The binder covered a mostly helical surface, where exposed tryptophans and aliphatic side chains lay among polar and charged ones. That surface belonged to a Streptomyces group II intron maturase-specific domain-containing protein, and the binder was a nanobody. All structures and binding outcomes described here were computed, and none was measured in an experiment.

Target sequence: MTSTNTSASFQELARRINPVVAGWLNYYSRFRLWELIPFAMRINAYLVRWIRQKYKRLAAKRKALAKMQEIARRYLRMFAHWRLTATVSAVSA

Starting nanobody: QVQLQESGGGLVAAGGSLRLSCAASGNISSILIMGWYRQAPGKERELVASILGYRITKYADSVKGRFTISRDNAKNTVYLAMASLKPEDTAVYYCAAISLFSPSGNLDRPSGYNYWGQGTQVTVSS

Folding the sequences together gives this model.
Amino acid sequence: MTSTNTSASFQELARRINPVVAGWLNYYSRFRLWELIPFAMRINAYLVRWIRQKYKRLAAKRKALAKMQEIARRYLRMFAHWRLTATVSAVSA
Amino acid sequence: QVQLQESGGGLVAAGGSLRLSCAASGNISSILIMGWYRQAPGKERELVASILGYRITKYADSVKGRFTISRDNAKNTVYLAMASLKPEDTAVYYCAAISLFSPSGNLDRPSGYNYWGQGTQVTVSS
């Protein structure tokens, strides 16, 4: 139940929130992309706070942020909003 | 980790033009917004222009119609074309970027940007 469990716990959280987040991305990405960016960043801020509260070894903000970035690099599809950079590139090209 | 490197600054007469470049390297896949800030002596750093993705732009009122921000899809490079330069445009110009993992949601403030270049001096003589 150490740092390697962070991605598994994240996966459970992602299953809960992804249907809602995916709906927002699908609906707003064509019309209101500027407004979507702050919402996606707030979701990430929530995830960082969740990591900091759940795992004492990761209580420092920089450690929690680095862990979240590590998980996102390895599992880009875990949270729907982590694909936002690809969405932005596709609609703005 | 993302590195930003500005180039293109210098001395130019009023009414003249300059083109600034900012090359991004490192782990750039998470970058959503790139932009330019400037800081004149004794003043706060202020937003000049930003670009979301490759086409969605925003400008400070003081530069609208004179400055153009653009981004090269292939080169991970952002440009600021500055025309009709005025002495009031004299400042250090900083390239900045926001990633999806930035700690702040305020896109119009320096605190929302988590990557910065070293700055390039632009001096507009009268």

Numbering ran sequentially along each chain, without an antibody scheme. At the start, binder I33 in CDR1 and L52, I56 and K58 in CDR2 gathered around target W34, while binder L100 and F101 in CDR3 reached target N44 and W82. Each design added swaps to the template, meaning the best sequence so far, and was judged against it.

The first design, L32D/S104D/L107V, brought a predicted gain and became the template. In CDR1, binder L32 had rested against target I37, L84 and T85; aspartate kept T85 and hydrogen-bonded to the backbone of target A86. In CDR3, binder D104 formed a salt bridge with target K61, and the shorter V107 kept target I37 but let go of P38. The new polar pairings may have helped, although the pose also shifted and no swap could be credited alone.

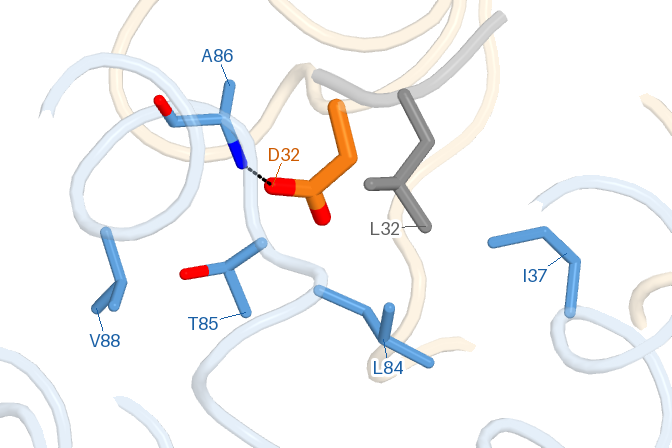
L32D near target I37, L84, T85 and A86, with the old side chain gray, the new one orange and target residues blue. Throughout, dashed lines are the polar contacts of just the one model drawn; the description keeps to bonds found in a majority of the models.

D32L/L100P gave a large predicted loss. Binder L100 had nestled among target I37, M41, L84 and T85, with its backbone hydrogen-bonded to target N44, while D32L merely restored the starting residue. The variant could not be placed reliably on the target, so its new contacts were unknown.

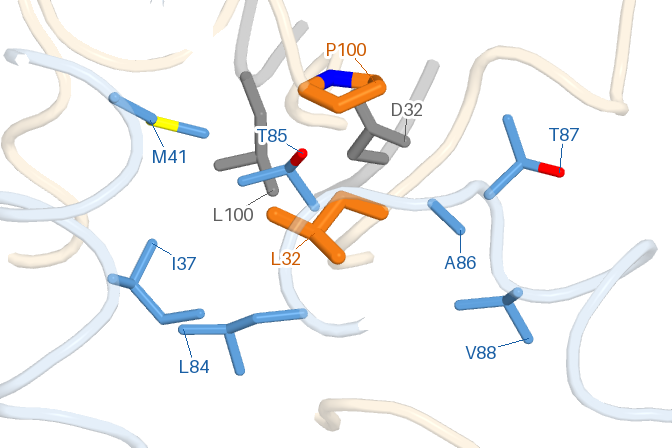
L100P and D32L with target I37, M41, L84, T85 and A86.

With S30E/L100P, the result was again a large predicted loss. Binder S30 in CDR1 had only grazed target Q69, and no dependable pose showed where the glutamate went. Proline was common to this design and the previous one, but neither tested it alone.

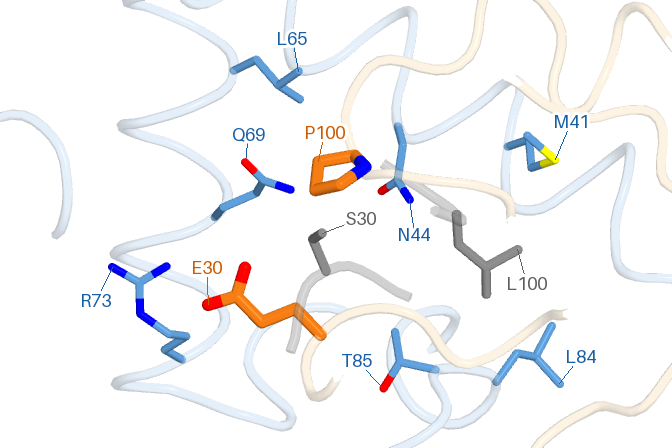
L100P and S30E laid onto the template's pose, near target M41, N44, Q69 and R73.

A large predicted loss followed I33F/K58D. Binder I33 and K58 had both leaned on target W34. A bulky phenyl ring might crowd that tryptophan, and aspartate lacks the long carbon chain that lets lysine lie along an aromatic face. Without a trustworthy pose, both ideas remained inferences.

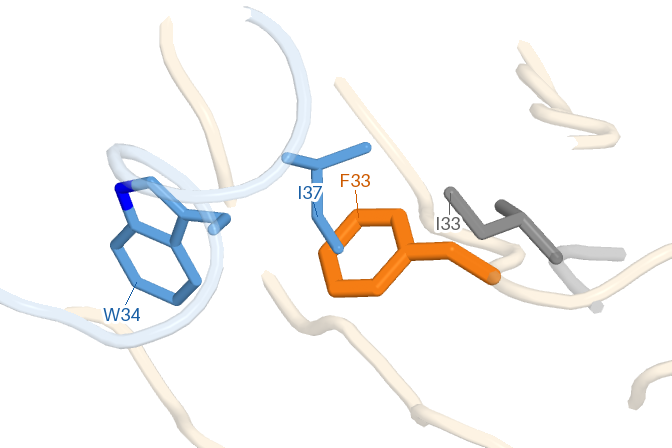
I33F beside target W34 and I37.

D32H/T57L produced a predicted loss. At binder position 32, histidine reached target I37 and V88 as well as T85, and hydrogen-bonded to the backbone of target L84 instead of A86. In CDR2, the backbone hydrogen bond from binder position 57 to target W34 disappeared. As the pose moved, binder I33 and S50 also left W34 while R55 arrived, so a disturbed grip on the tryptophan may have outweighed the histidine's contacts.

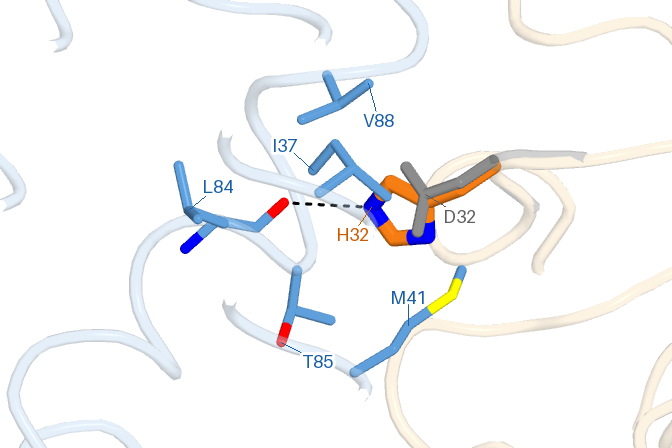
D32H among target I37, L84, T85 and V88, with the old binder laid onto the new pose.

S30E/D32L produced a predicted gain, and both swaps entered the template. Where binder S30 had offered little, glutamate formed a salt bridge with target R73. The restored binder L32 returned to target I37, L84 and T85, a largely nonpolar patch suited to leucine. The pose shifted too, bringing binder L52 back against target L33 and V88. Charge pairing and burial plausibly both contributed, though each swap had earlier been part of a losing design alongside L100P.

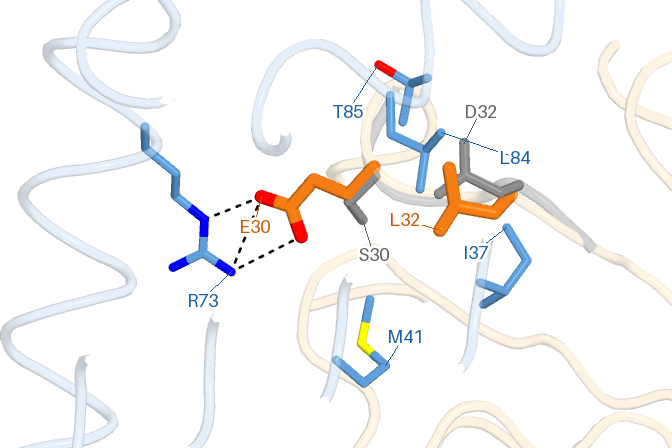
D32L and S30E with target I37, R73, L84 and T85, the old binder laid onto the new pose.

For I28T/L100P, the prediction was a large loss. Binder I28 in CDR1 had no lasting contact to give up, whereas L100 in this template touched target W82 and kept its backbone bond to N44. No credible complex emerged to show what replaced those contacts.

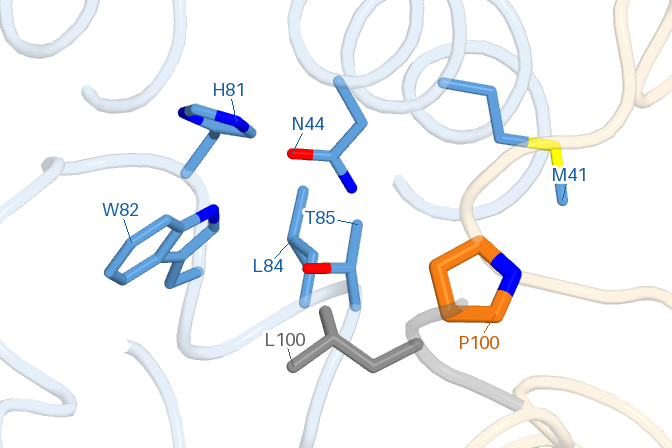
L100P with target M41, N44, H81 and W82.

R55T/G105P came out as a large predicted loss. In CDR2, binder R55 had hydrogen-bonded to the backbone of target A93, but the much shorter threonine only brushed target S92. In CDR3, proline settled against target M41, which glycine had merely skimmed. The missing hydrogen bond or the stiffening of a flexible glycine position could have cost more than that contact returned.

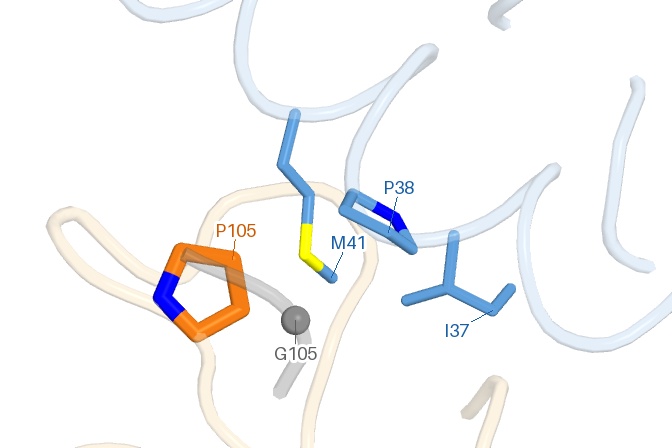
G105P next to target I37, P38 and M41.

I28T/N114D led to a predicted loss. Neither binder position, 28 in CDR1 or 114 in CDR3, touched the target consistently before or after the swaps, so the contacts did not explain the result.

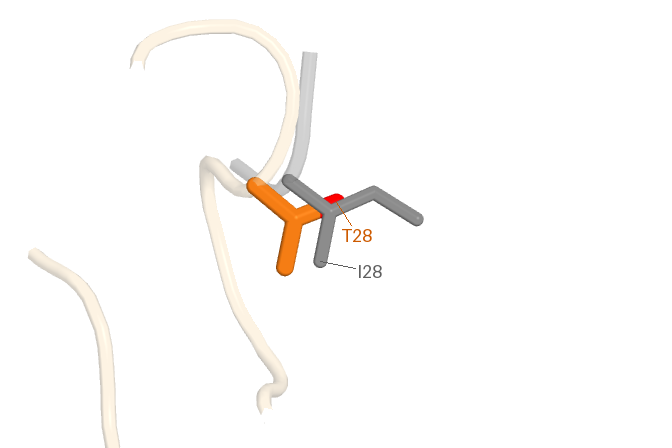
I28T, with no target residue near enough to be drawn.

The tyrosine pair F101Y/D104Y registered a large predicted loss. Binder F101 had lain against target Q69 and A72, and tyrosine instead met A72, L76 and W82. Binder D104, by then no longer paired with target K61, was marginal to the interface, as was its replacement. Nearby CDR3 residues picked up contacts, but binder Y54 lost its backbone hydrogen bond to target S92. Added contacts evidently did not guarantee a better design, perhaps because a hydroxyl is costly to bury in nonpolar surroundings.

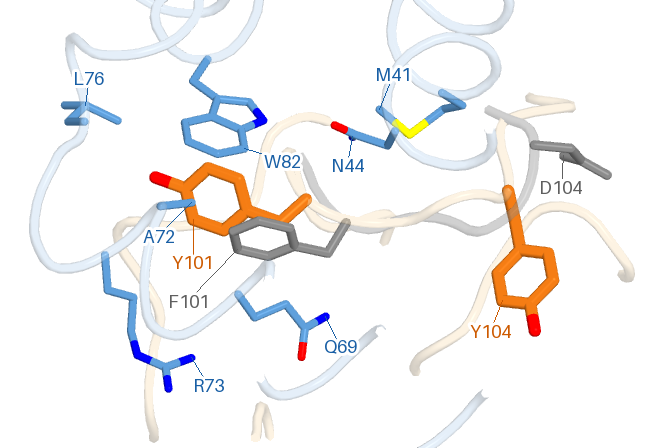
F101Y and D104Y with target M41, Q69, A72, L76 and W82.

S50D/L100T resulted in a large predicted loss. Binder S50 in CDR2 had sat at the edge of target W34, and binder L100 against target W82. Both swaps would put more polar groups beside tryptophans, possibly an unfavorable exchange, but the pose was too uncertain to check.

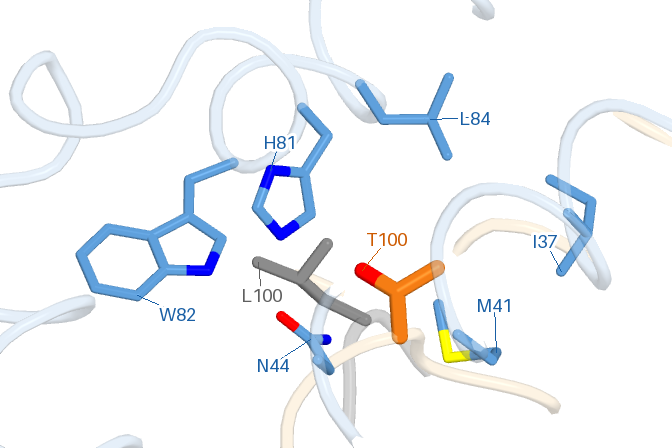
L100T laid onto the template's pose, near target M41, N44, W82 and L84.

A large loss was also predicted for L52P/F101M. Binder L52 had spanned target L33, W34 and V88, which proline would probably struggle to do, and methionine removed the flat ring that binder F101 had laid against target Q69 and A72. The variant found no convincing placement.

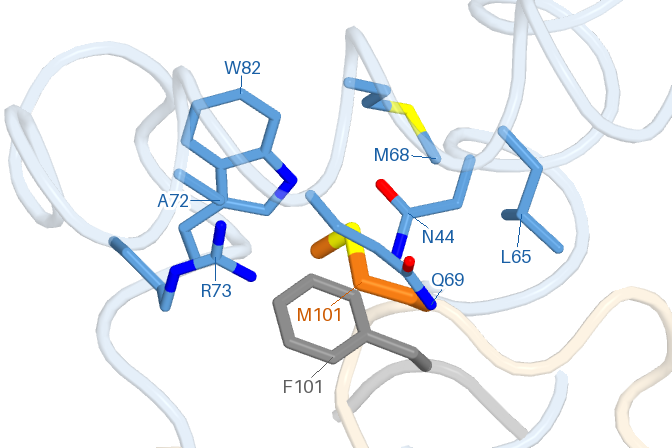
F101M amid target M68, Q69, A72, R73 and W82.

S99F/L100V, at adjacent CDR3 positions, returned a large predicted loss. Binder S99 had made only glancing contact with target M41, and there may have been no room for phenylalanine. Valine might also have fallen short of target W82, which binder L100 had reached. No reliable structure distinguished these possibilities.

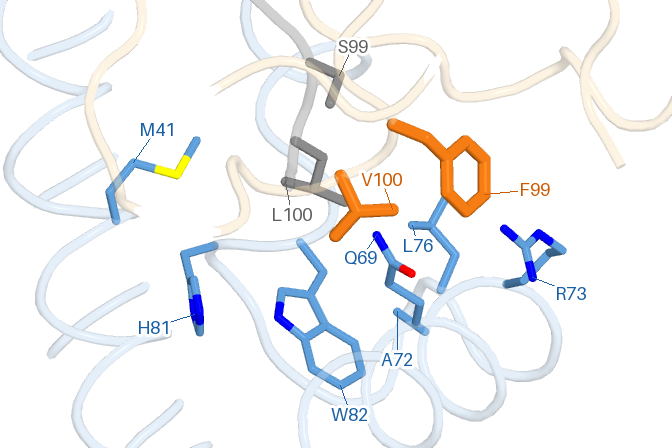
L100V and S99F with target M41, L76, H81 and W82.

The triple swap I33V/L100P/D108N gave a large predicted loss. Binder V33 preserved isoleucine's contacts with target W34 and I37, and position 108 in CDR3 stayed out of steady contact. Binder P100 kept the backbone bond to target N44 but lost W82. Meanwhile binder F101 moved from target Q69 toward L76 and W82, and binder Y54 lost its bond to target S92. That bond had also vanished with the tyrosine pair, which suggested that it mattered.

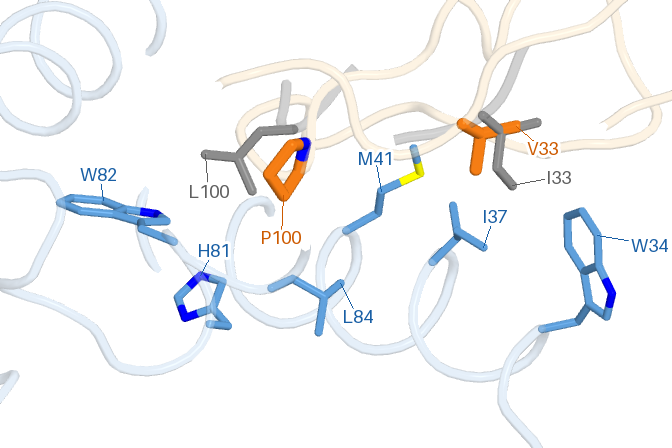
L100P and I33V with target W34, I37, M41 and W82.

I28T/I33V/L100P likewise showed a large predicted loss. In the template, binder I33 touched target W34 and I37, binder L100 touched target W82, and binder I28 had no steady partner. The variant's position was unresolved, leaving no new contacts to interpret.

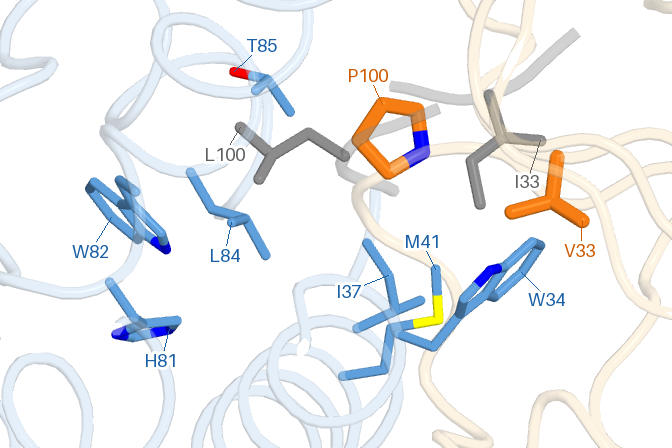
L100P and I33V near target W34, I37, W82 and T85.

L100P/N114D showed a predicted gain and became the template. Binder P100 retained both the backbone bond to target N44 and the contact with W82, while D114 had no steady partner. Binder F101 traded its packing against target Q69 for a backbone hydrogen bond, binder S29 reached target L76, and binder L32 exchanged target T85 for V88. Proline may have held CDR3 in a useful shape here. Yet every earlier design with either swap had lost, and the contacts did not explain why this pairing differed, so the gain belonged to the combination.

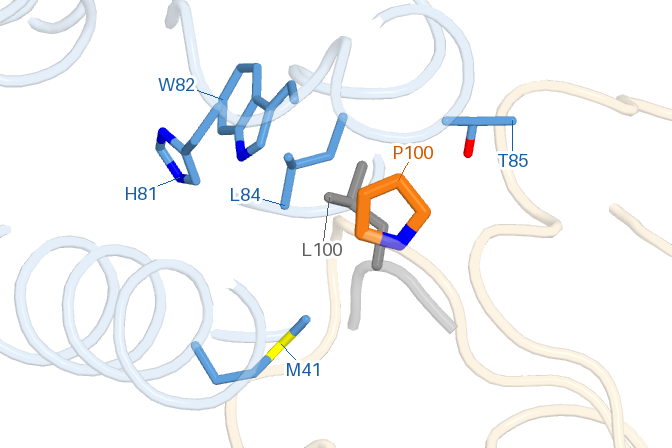
L100P beside target M41, H81, W82, L84 and T85.

With L52N/F101M came a large predicted loss. Binder position 52 left target L33, W34 and V88, and its new amide hydrogen-bonded to the backbone of target R83 and L84. Binder F101 had fitted among target A72, R73, L76 and W82, whereas methionine lay against K61 and L65. The pose shifted, and binder S29 and E30 lost contacts as well, suggesting that one or both replaced side chains had helped anchor the nanobody.

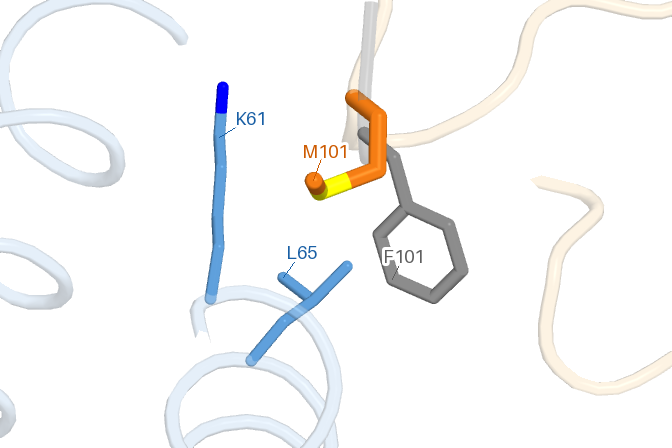
F101M with target K61 and L65, the old binder laid onto the new pose.

The best design overall was the template carrying S30E/L100P/S104D/L107V/N114D, a large predicted gain over the start, with a confidently modelled interface.

Its sequence: QVQLQESGGGLVAAGGSLRLSCAASGNISEILIMGWYRQAPGKERELVASILGYRITKYADSVKGRFTISRDNAKNTVYLAMASLKPEDTAVYYCAAISPFSPDGNVDRPSGYDYWGQGTQVTVSS

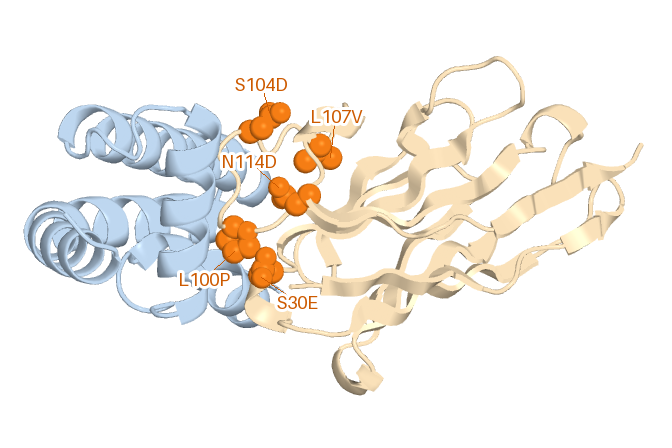
The whole final complex, with the target pale blue, the binder pale orange and side chains that differ from the start as orange spheres.

The predictions favored a binder that covered both target W34 and W82. Around W34, that meant aliphatic side chains at binder positions 33, 52, 56 and 107, plus the long chain of K58, with binder L32 filling the neighboring patch of target I37, L84 and V88. Around W82, it meant phenylalanine at binder position 101 and a CDR3 backbone able to hydrogen-bond to target N44. Binder position 100 suited leucine, or proline when accompanied by D114. At the edges, the favored arrangement paired binder E30 with target R73 and kept hydrogen bonds from binder Y54 and R55 to the target's C-terminal end.

The predictions disfavored designs with aspartate near target W34, proline or asparagine at binder position 52, tyrosine or methionine at 101, or phenylalanine at 33 or 99. Because every swap was tested in company, these preferences applied most securely to the combinations in which they appeared.